The target was a bacterial DNA-cytosine methyltransferase, and the sequence used may represent only one of its domains.

Target sequence: MKVFDKARHLRQQSTDAEALLWQYLRNRRLSGHKFRRQYPIGEYITDFACIAAGVIVELDGNHHAESEQRAYDDVRTLFLQTAGFRILRFWNHDVLDNLNDTLKAIEQTLSSPSPARRERGLGGEGSSP

Starting binder, an antibody Fv: VH: QVQLQESGPGLVKPSETLSLTCTVSGFDISFYGMHWVRQAPGKGLEWLGVIVSEVITSYNTPFTSRLTISVDTSKNQFSLKLSSVTAADTAVYYCARAHSGAFLHWGQGTLVTVSS VL: EIVLTQSPDFQSVTPKEKVTITCRASQSVSSDLHWYQQKPDQSPKLLIKHATTLVSGIPSRFSGSGSGTDFTLTINSLEAEDAATYYCQQSLSRPRTFGQGTKLEIK

Folding the sequences together gives this model.
């Protein structure tokens, strides 16, 4: 059966990309921001989260999404965004192949102000960075 | 401008170690996955392995016991060592940099012949 | 490991004709499938990335299609300079693997 071989290869690639990225996020190494690994927000476990900046970084092993998986990911994304987080997604092979662009995109997002959370009635986005 | 250049001996004796270096310019190899790919004469392309920032190394299964990929970030170089070579290891060896899984940048390739 | 099987292995073709080369994966690679052209004594040259995206500088007569397990490279109006060997490559999982190649020659 090929199912176990496929799952093992995908997990290995995902694990390596997570380990690589963590080496650059841990200990405030990326512009002094504190990231947490495998951090729960609501019902969801996030790959990496910078709580203070409101940034989540997610690593994905599949570019093509099935209808049910896409619906689940949409619900999860909406929840995390409503909780005040910006979500950056990177393919595992992008992290492994071009870590430079991955780190630049994360750092660029961290440098921008987070939009203000909408509260009942009158909330709005932040006015400027 | 991104450039990759393989270098090393073109002739290696059986049972010895094949050693190649890829020198890169135009980017810092510390932030990219650096790959080795080879092609035996008249044959197809075979992925050998990758090194990423000294943190990750991954080798194609037939090579796990014989292959070492290493990096020297101070020289912007990475290297291949393949031990216990036989005639089956005769090939053109390429270094390459991937972007989103595709190999956009390749060295020119260097032929290594394994012969007594 | 994911095996990529190309068809045909060899094709003798007439200029200006449409040429189709297929690549079949032993399991889904989603859209993580790339196409290369290699001329004698040259490094491979990336033509198509992620199944359908034409690389900058590559002539528009080249196109790619497919997802999952079945992929196609199309040359819509073959030119003499397109005589080469063509390879598909998957990047979904390690080891990275290539198809066995398709050699195109001009009649």
């Amino acid at each position: 059966m090929k199912v176990f071989d496929k799952a093992r290869h995908l997990r290995q690639q995902s694990t390596d990309a997570e380990a690589l990225l963590w080496q650059y996020l841990r200990n405030r190494r990326l512009s002094g921001h504190k990231f947490r690994r495998q951090y729960p927000i609501g019902e969801y476990i996030t790959d990496f989260a910078c709580i203070a900046a409101g940034v989540i970084v997610e690593l994905d092993g599949n570019h093509h999404a099935e209808s049910e998986q896409r619906a689940y990911d949409d619900v999860r994304t909406l929840f995390l965004q409503t909780a005040g987080f910006r979500i950056l997604r990177f393919w595992n092979h992008d992290v492994l192949d071009n870590l430079n662009d991955t780190l630049k995109a994360i750092e660029q997002t961290l440098s921008s102000p987070s939009p203000a959370r909408r509260e009942r009635g009158l909330g709005g986005e932040g006015s400027s960075p | 401008q991104v450039q990759l250049q393989e270098s090393g001996p073109g002739l290696v004796k059986p049972s010895e170690t094949l050693s190649l270096t890829c020198t890169v310019s135009g980017f810092d190899i510390s932030f990219y996955g650096m790959h080795w790919v080879r092609q035996a004469p008249g044959k197809g392309l075979e992925w050998l392995g990758v090194i990423v920032s000294e943190v990750i190394t991954s080798y194609n299964t037939p090579f796990t016991s014989r292959l070492t990929i290493s990096v020297d970030t101070s020289k912007n170089q990475f290297s291949l060592k393949l031990s216990s070579v036989t005639a089956a290891d005769t090939a053109v060896y390429y270094c390459a940099r991937a972007h989103s899984g595709a190999f956009l940048h390749w060295g020119q390739g260097t032929l290594v012949t394994v012969s007594s | 490991e994911i095996v990529l099987t190309q068809s045909p292995d060899f094709q003798s073709v007439t200029p200006k004709e449409k040429v189709t080369i297929t690549c079949r994966a032993s399991q889904s690679v989603s859209s993580d499938l790339h196409w290369y052209q290699q001329k004698p004594d040259q490094s491979p040259k990336l033509l198509i990335k992620h199944a359908t995206t034409l690389v900058s500088g590559i002539p528009s007569r080249f196109s790619g299609s497919g997802s999952g397990t079945d992929f196609t490279l199309t040359i819509n109006s073959l030119e003499a300079e397109d005589a080469a060997t063509y390879y598909c490559q998957q990047s979904l999982s390690r080891p990275r693997t290539f198809g066995q190649g398709t050699k195109l020659e001009i009649k």

The site was mostly helical, taking in target residues between K2 and Y24 and between H93 and L103, along with loop residues H63 and H64. Binder residues carry the prefix H: for the heavy chain or L: for the light chain and are numbered sequentially along each, while target residues have no prefix. All structures and changes in binding were computed, not measured.

## Variant 1: L:D32L

I'd call L:D32L a loser for predicted binding against the starting design. It replaced an acidic side chain in CDR-L1 with a hydrophobic one. Neither design could be placed reliably on the target, so no contact explained the loss, and the start remained the current lead.

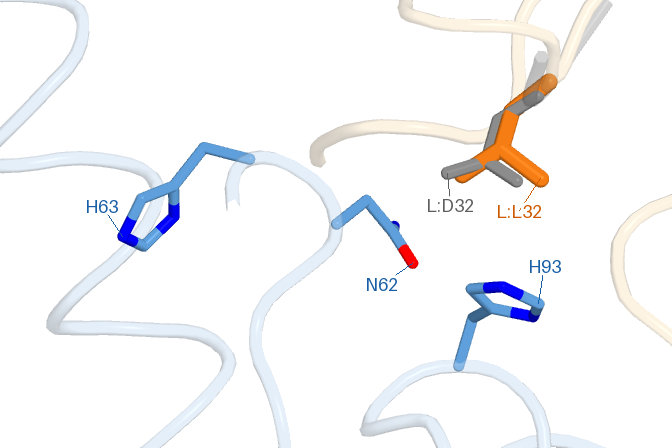
L:D32L is shown with target N62, H63 and H93, with the old side chain gray, the new one orange and the target residues blue. Throughout, dashed lines are the polar contacts of just the one model drawn; the discussion ignores those that don't recur across predictions.

## Variant 2: H:A98N

When H:A98N went into the binder, predicted affinity fell. A methyl group in CDR-H3 became a larger, polar amide, but the binding geometry was uncertain before and after. The alanine was kept.

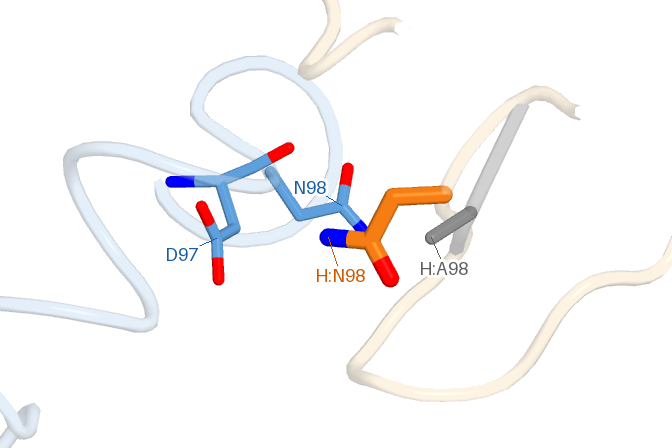
H:A98N is shown with target D97 and N98, with the old binder laid onto the new pose.

## Variant 3: L:Q27Y

In terms of modelled binding, L:Q27Y was about level with the current lead. An aromatic ring in place of this CDR-L1 amide left the binder's placement unresolved, and the mutation was not carried forward.

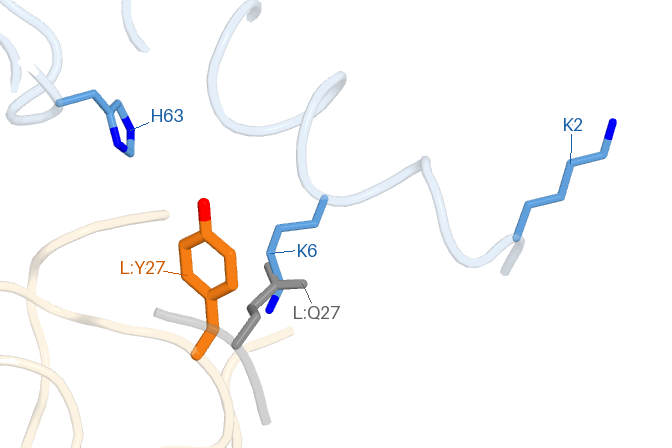
L:Q27Y is shown with target K2, K6 and H63.

## Variant 4: H:I56K

If H:I56K were made, the prediction indicated, binding would probably be compromised. It put a long, positively charged side chain in place of a branched hydrophobic one in CDR-H2. Neither model offered dependable contacts, and the current lead stood.

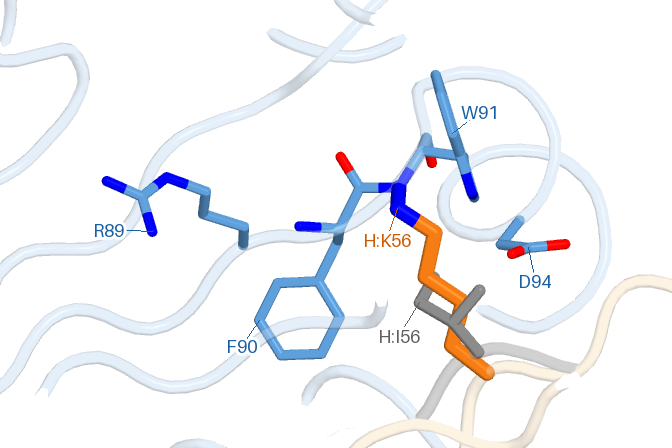
H:I56K is shown with target R89, F90, W91 and D94, with the old binder laid onto the new pose.

## Variant 5: H:I56D

I'd count H:I56D as a predicted loss, again with no trustworthy picture of the complex. Both charges had now fared worse than isoleucine, which suggested that this position preferred a nonpolar side chain.

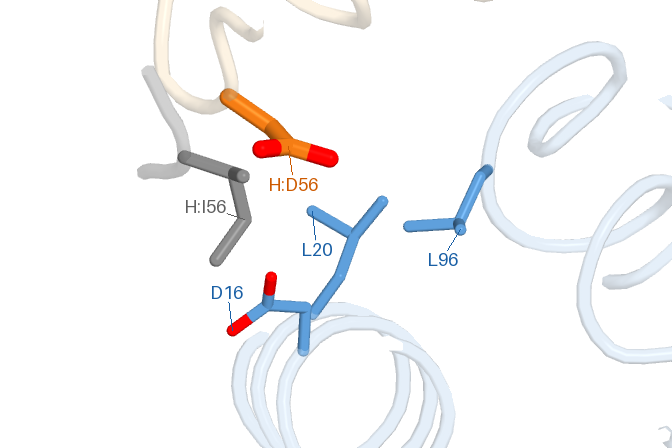
H:I56D is shown with target D16, L20 and L96.

## Variant 6: H:S53G

With H:S53G in the binder, computed affinity dropped. Glycine removes a hydroxyl and loosens the backbone, either of which could have hurt CDR-H2, though the models were too uncertain to say. The serine stayed.

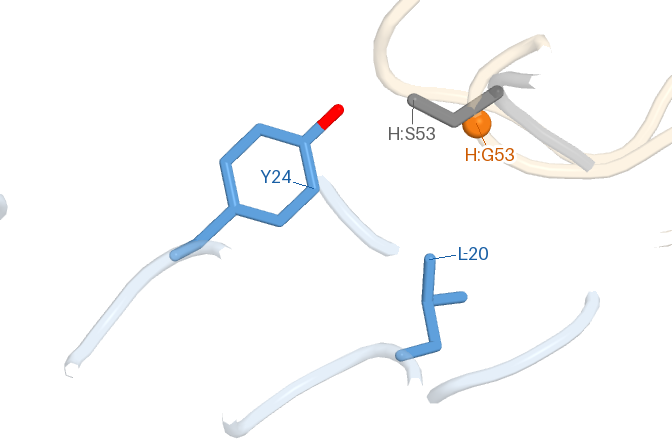
H:S53G is shown with target L20 and Y24.

## Variant 7: H:I56L

For predicted binding, H:I56L was a step backward from the current lead. Leucine matches isoleucine in size and is also nonpolar, so hydrophobicity alone could not account for the results at this position. Isoleucine's branching close to the backbone may have mattered, but there were no reliable contacts to check this against.

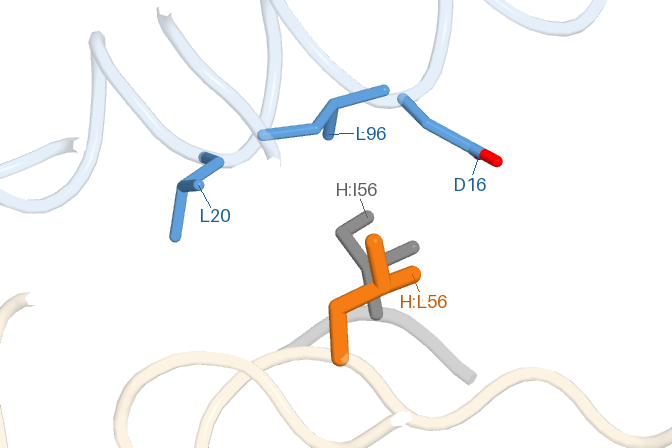
H:I56L is shown with target D16, L20 and L96.

## Variant 8: H:G33N

Making H:G33N would be expected to compromise binding. Adding a side chain to this CDR-H1 glycine might have crowded its surroundings or altered the loop. With neither design settled on the target, the cause remained open, and glycine was retained.

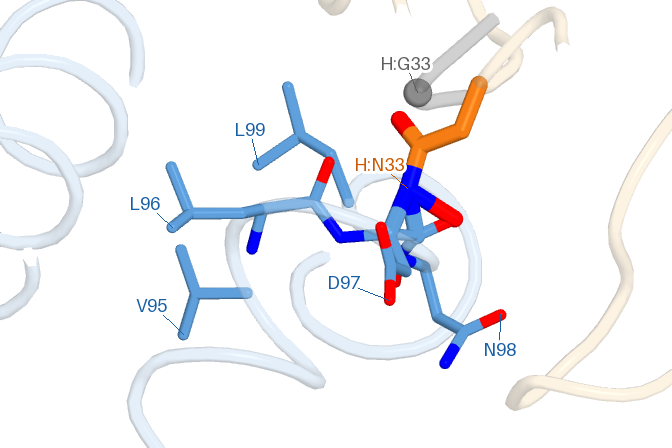
H:G33N is shown with target V95, L96, D97, N98 and L99.

## Variant 9: L:H50Y

I'd call L:H50Y a loser for modelled binding. It exchanged an imidazole in CDR-L2 for a larger phenol, and the poorly defined complexes gave no reason for the decline. The starting design was still the current lead.

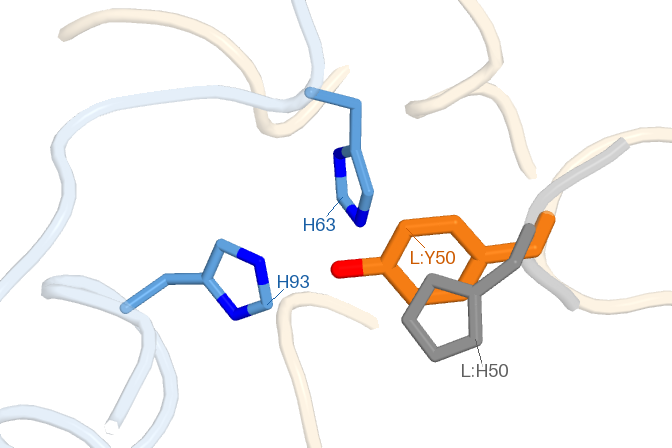
L:H50Y is shown with target H63 and H93.

## Variant 10: H:S58R

When H:S58R went into the binder, predicted affinity rose sharply. With serine at this CDR-H2 position, the binder had no well-defined placement. With arginine it had one, and H:R58 formed a salt bridge with target D16. Arginine's length and positive charge probably let it engage a carboxylate that the short, neutral serine could not. This variant became the current lead.

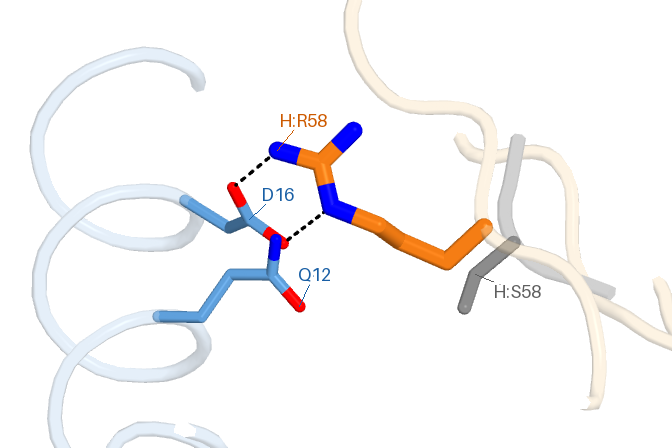
H:S58R is shown with target Q12 and D16.

## Variant 11: L:L92K

In terms of predicted binding, L:L92K was neither a clear gain nor a clear loss. The CDR-L3 leucine had only grazed target K6, L10 and Q13, and lysine instead brushed N62. Neither side chain appeared to contribute much, and leucine was kept.

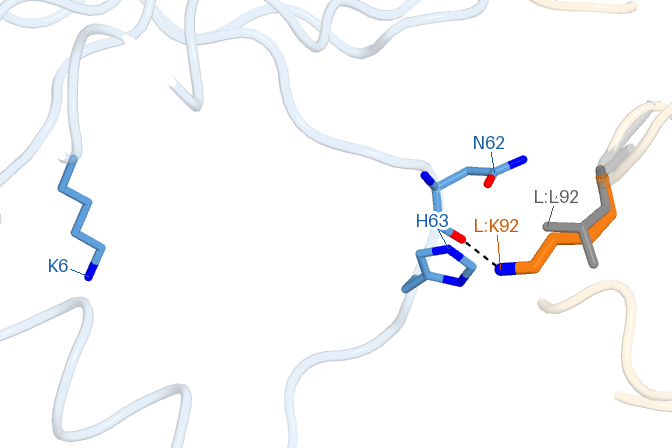
L:L92K is shown with target K6, N62 and H63.

## Variant 12: H:R58Q

If H:R58Q were made, binding would be expected to suffer badly. The salt bridge with target D16 was lost, and the binder could no longer be placed reliably. Glutamine is fairly long and can form hydrogen bonds, but like serine it is neutral. Together, the two comparisons suggested that arginine's charge, perhaps with its extra reach, anchored the interface. H:R58 stayed.

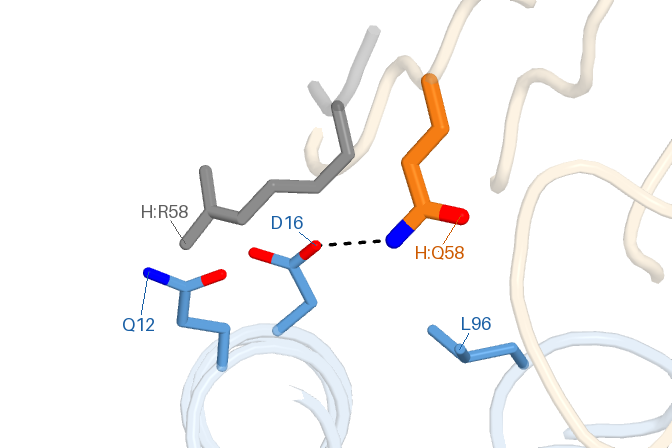
H:R58Q is shown with target Q12, D16 and L96.

## Variant 13: H:Y32E

I'd call H:Y32E a heavy loss for predicted binding. The CDR-H1 tyrosine had rested against target N98 and N100, whereas the glutamate variant had no dependable binding geometry. Losing the ring's broad packing surface was a likely cause, and a negative charge near target D97 may have added to it. The mutation was discarded.

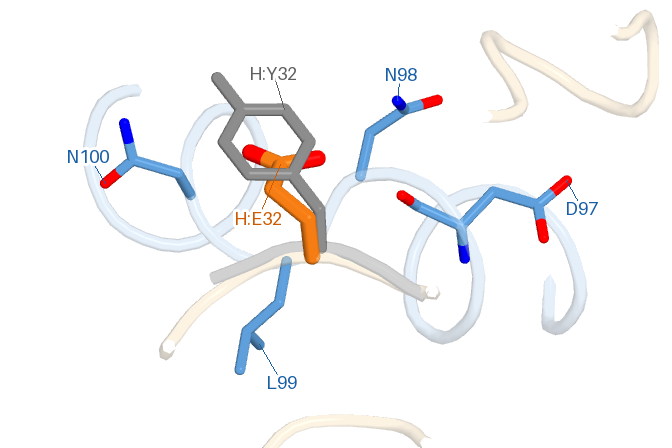
H:Y32E is shown with target D97, N98, L99 and N100.

## Variant 14: H:G33S

With H:G33S in the binder, computed affinity fell steeply. The glycine had formed backbone-to-backbone hydrogen bonds with target L96 and D97, and with serine the complex became uncertain. Such a close approach between main chains probably left no room for a side chain, or required a conformation that favors glycine. Either reading also fitted the loss with H:G33N, and glycine was again retained.

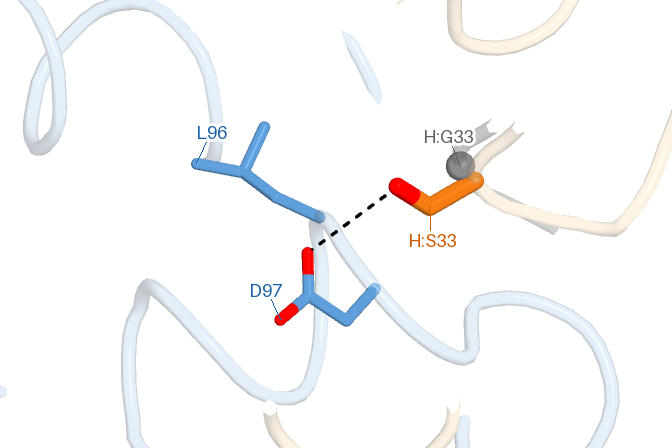
H:G33S is shown with target L96 and D97.

## Variant 15: H:H99N

In terms of modelled binding, H:H99N was an improvement over the current lead. Histidine and asparagine at this CDR-H3 position both made only glancing contact with target D97 and N98, so the local contacts did not explain the gain. Elsewhere, L:R94 acquired a hydrogen bond to target Q12, possibly because the smaller residue let the Fv sit a little differently. The mutation was carried forward alongside H:S58R.

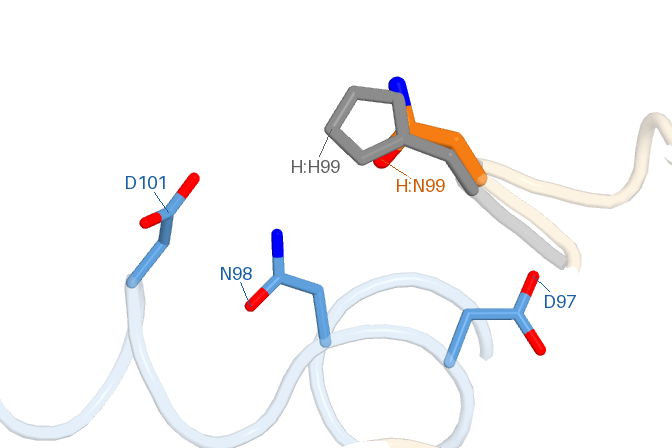
H:H99N is shown with target D97, N98 and D101.

## Variant 16: H:S30E

If H:S30E were made, the prediction indicated, binding would probably improve. Serine in CDR-H1 had scarcely reached target Y24, while the longer glutamate formed a hydrogen bond with it, a carboxylate being a good acceptor for a tyrosine hydroxyl. H:F31 also gained packing against target L99, and H:Y32 a hydrogen bond to target N100. The benefit may therefore have come from better seating of the whole loop. This variant became the current lead.

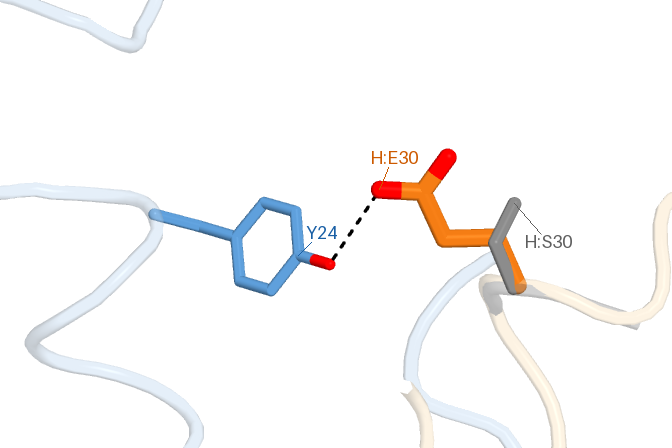
H:S30E is shown with target Y24.

## Variant 17: H:A98L

I'd call H:A98L a loser for predicted binding. Alanine had lightly touched target D97, whereas leucine packed against it, and H:S53 gained packing against target Y24. However, H:S100 lost both its hydrogen bond to target D94 and its backbone hydrogen bond to D97. The added bulk seemed to shift CDR-H3, trading polar bonds for a nonpolar contact poorly suited to an aspartate. H:A98N had also fared worse, consistent with a need for a small residue, and alanine was kept.

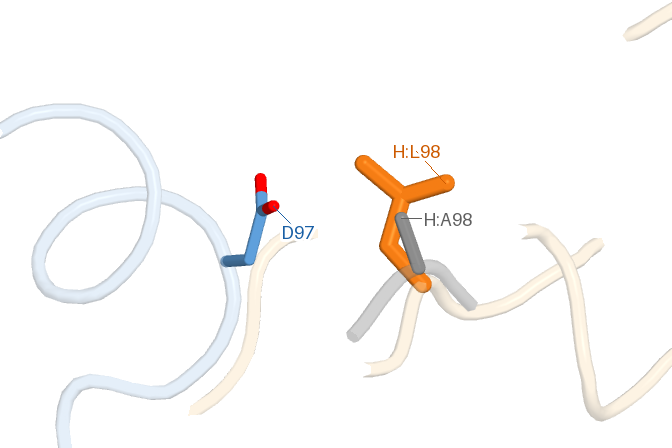
H:A98L is shown with target D97.

## The resulting design

The best design overall was H:S30E+H:S58R+H:H99N. Its predicted binding was far better than that of the start, and its modelled interface was well defined.

Final sequence: VH: QVQLQESGPGLVKPSETLSLTCTVSGFDIEFYGMHWVRQAPGKGLEWLGVIVSEVITRYNTPFTSRLTISVDTSKNQFSLKLSSVTAADTAVYYCARANSGAFLHWGQGTLVTVSS VL: EIVLTQSPDFQSVTPKEKVTITCRASQSVSSDLHWYQQKPDQSPKLLIKHATTLVSGIPSRFSGSGSGTDFTLTINSLEAEDAATYYCQQSLSRPRTFGQGTKLEIK

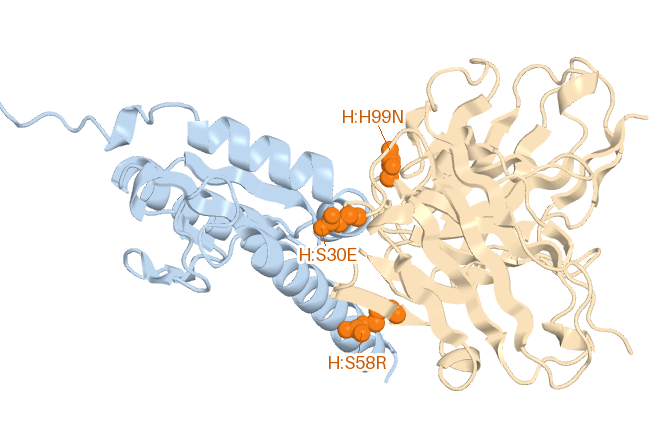
The whole final complex is shown with the target pale blue, the binder pale orange and the side chains of H:S30E+H:S58R+H:H99N as orange spheres.

## What the target wants

Above all, the predictions favored a long, positively charged side chain facing target D16. H:R58 supplied it, and serine or glutamine there fared far worse. In the final model L:R94 also formed a salt bridge with D16, and L:R96 with D97, although neither arginine was tested by mutation.

Along target L96 to N100, the predictions favored a closely fitted CDR-H1, with H:G33 for backbone pairing and the aromatic H:F31 and H:Y32 for packing. Target Y24 was best served by an acceptor with the reach of H:E30, and it also formed a hydrogen bond with H:S53. Nearby, the nonpolar H:V52 and H:V55 lay against target L20, while H:I56 packed against D16. In CDR-H3, the predictions preferred a small H:A98 and asparagine over histidine at the next position, with H:S100 bonding to target D94 and D97 and H:G101 to D97.

The predictions argued most strongly against neutralizing H:R58, replacing the ring of H:Y32 with an acid, or giving H:G33 a side chain. They also disfavored enlarging H:A98, even when that added packing. Lysine, aspartate or leucine in place of H:I56 fared worse, as did H:S53G, L:D32L and L:H50Y, but these were tried only in a binder of uncertain placement, so their structural lessons are less secure. L:Q27Y and L:L92K made little difference to predicted binding.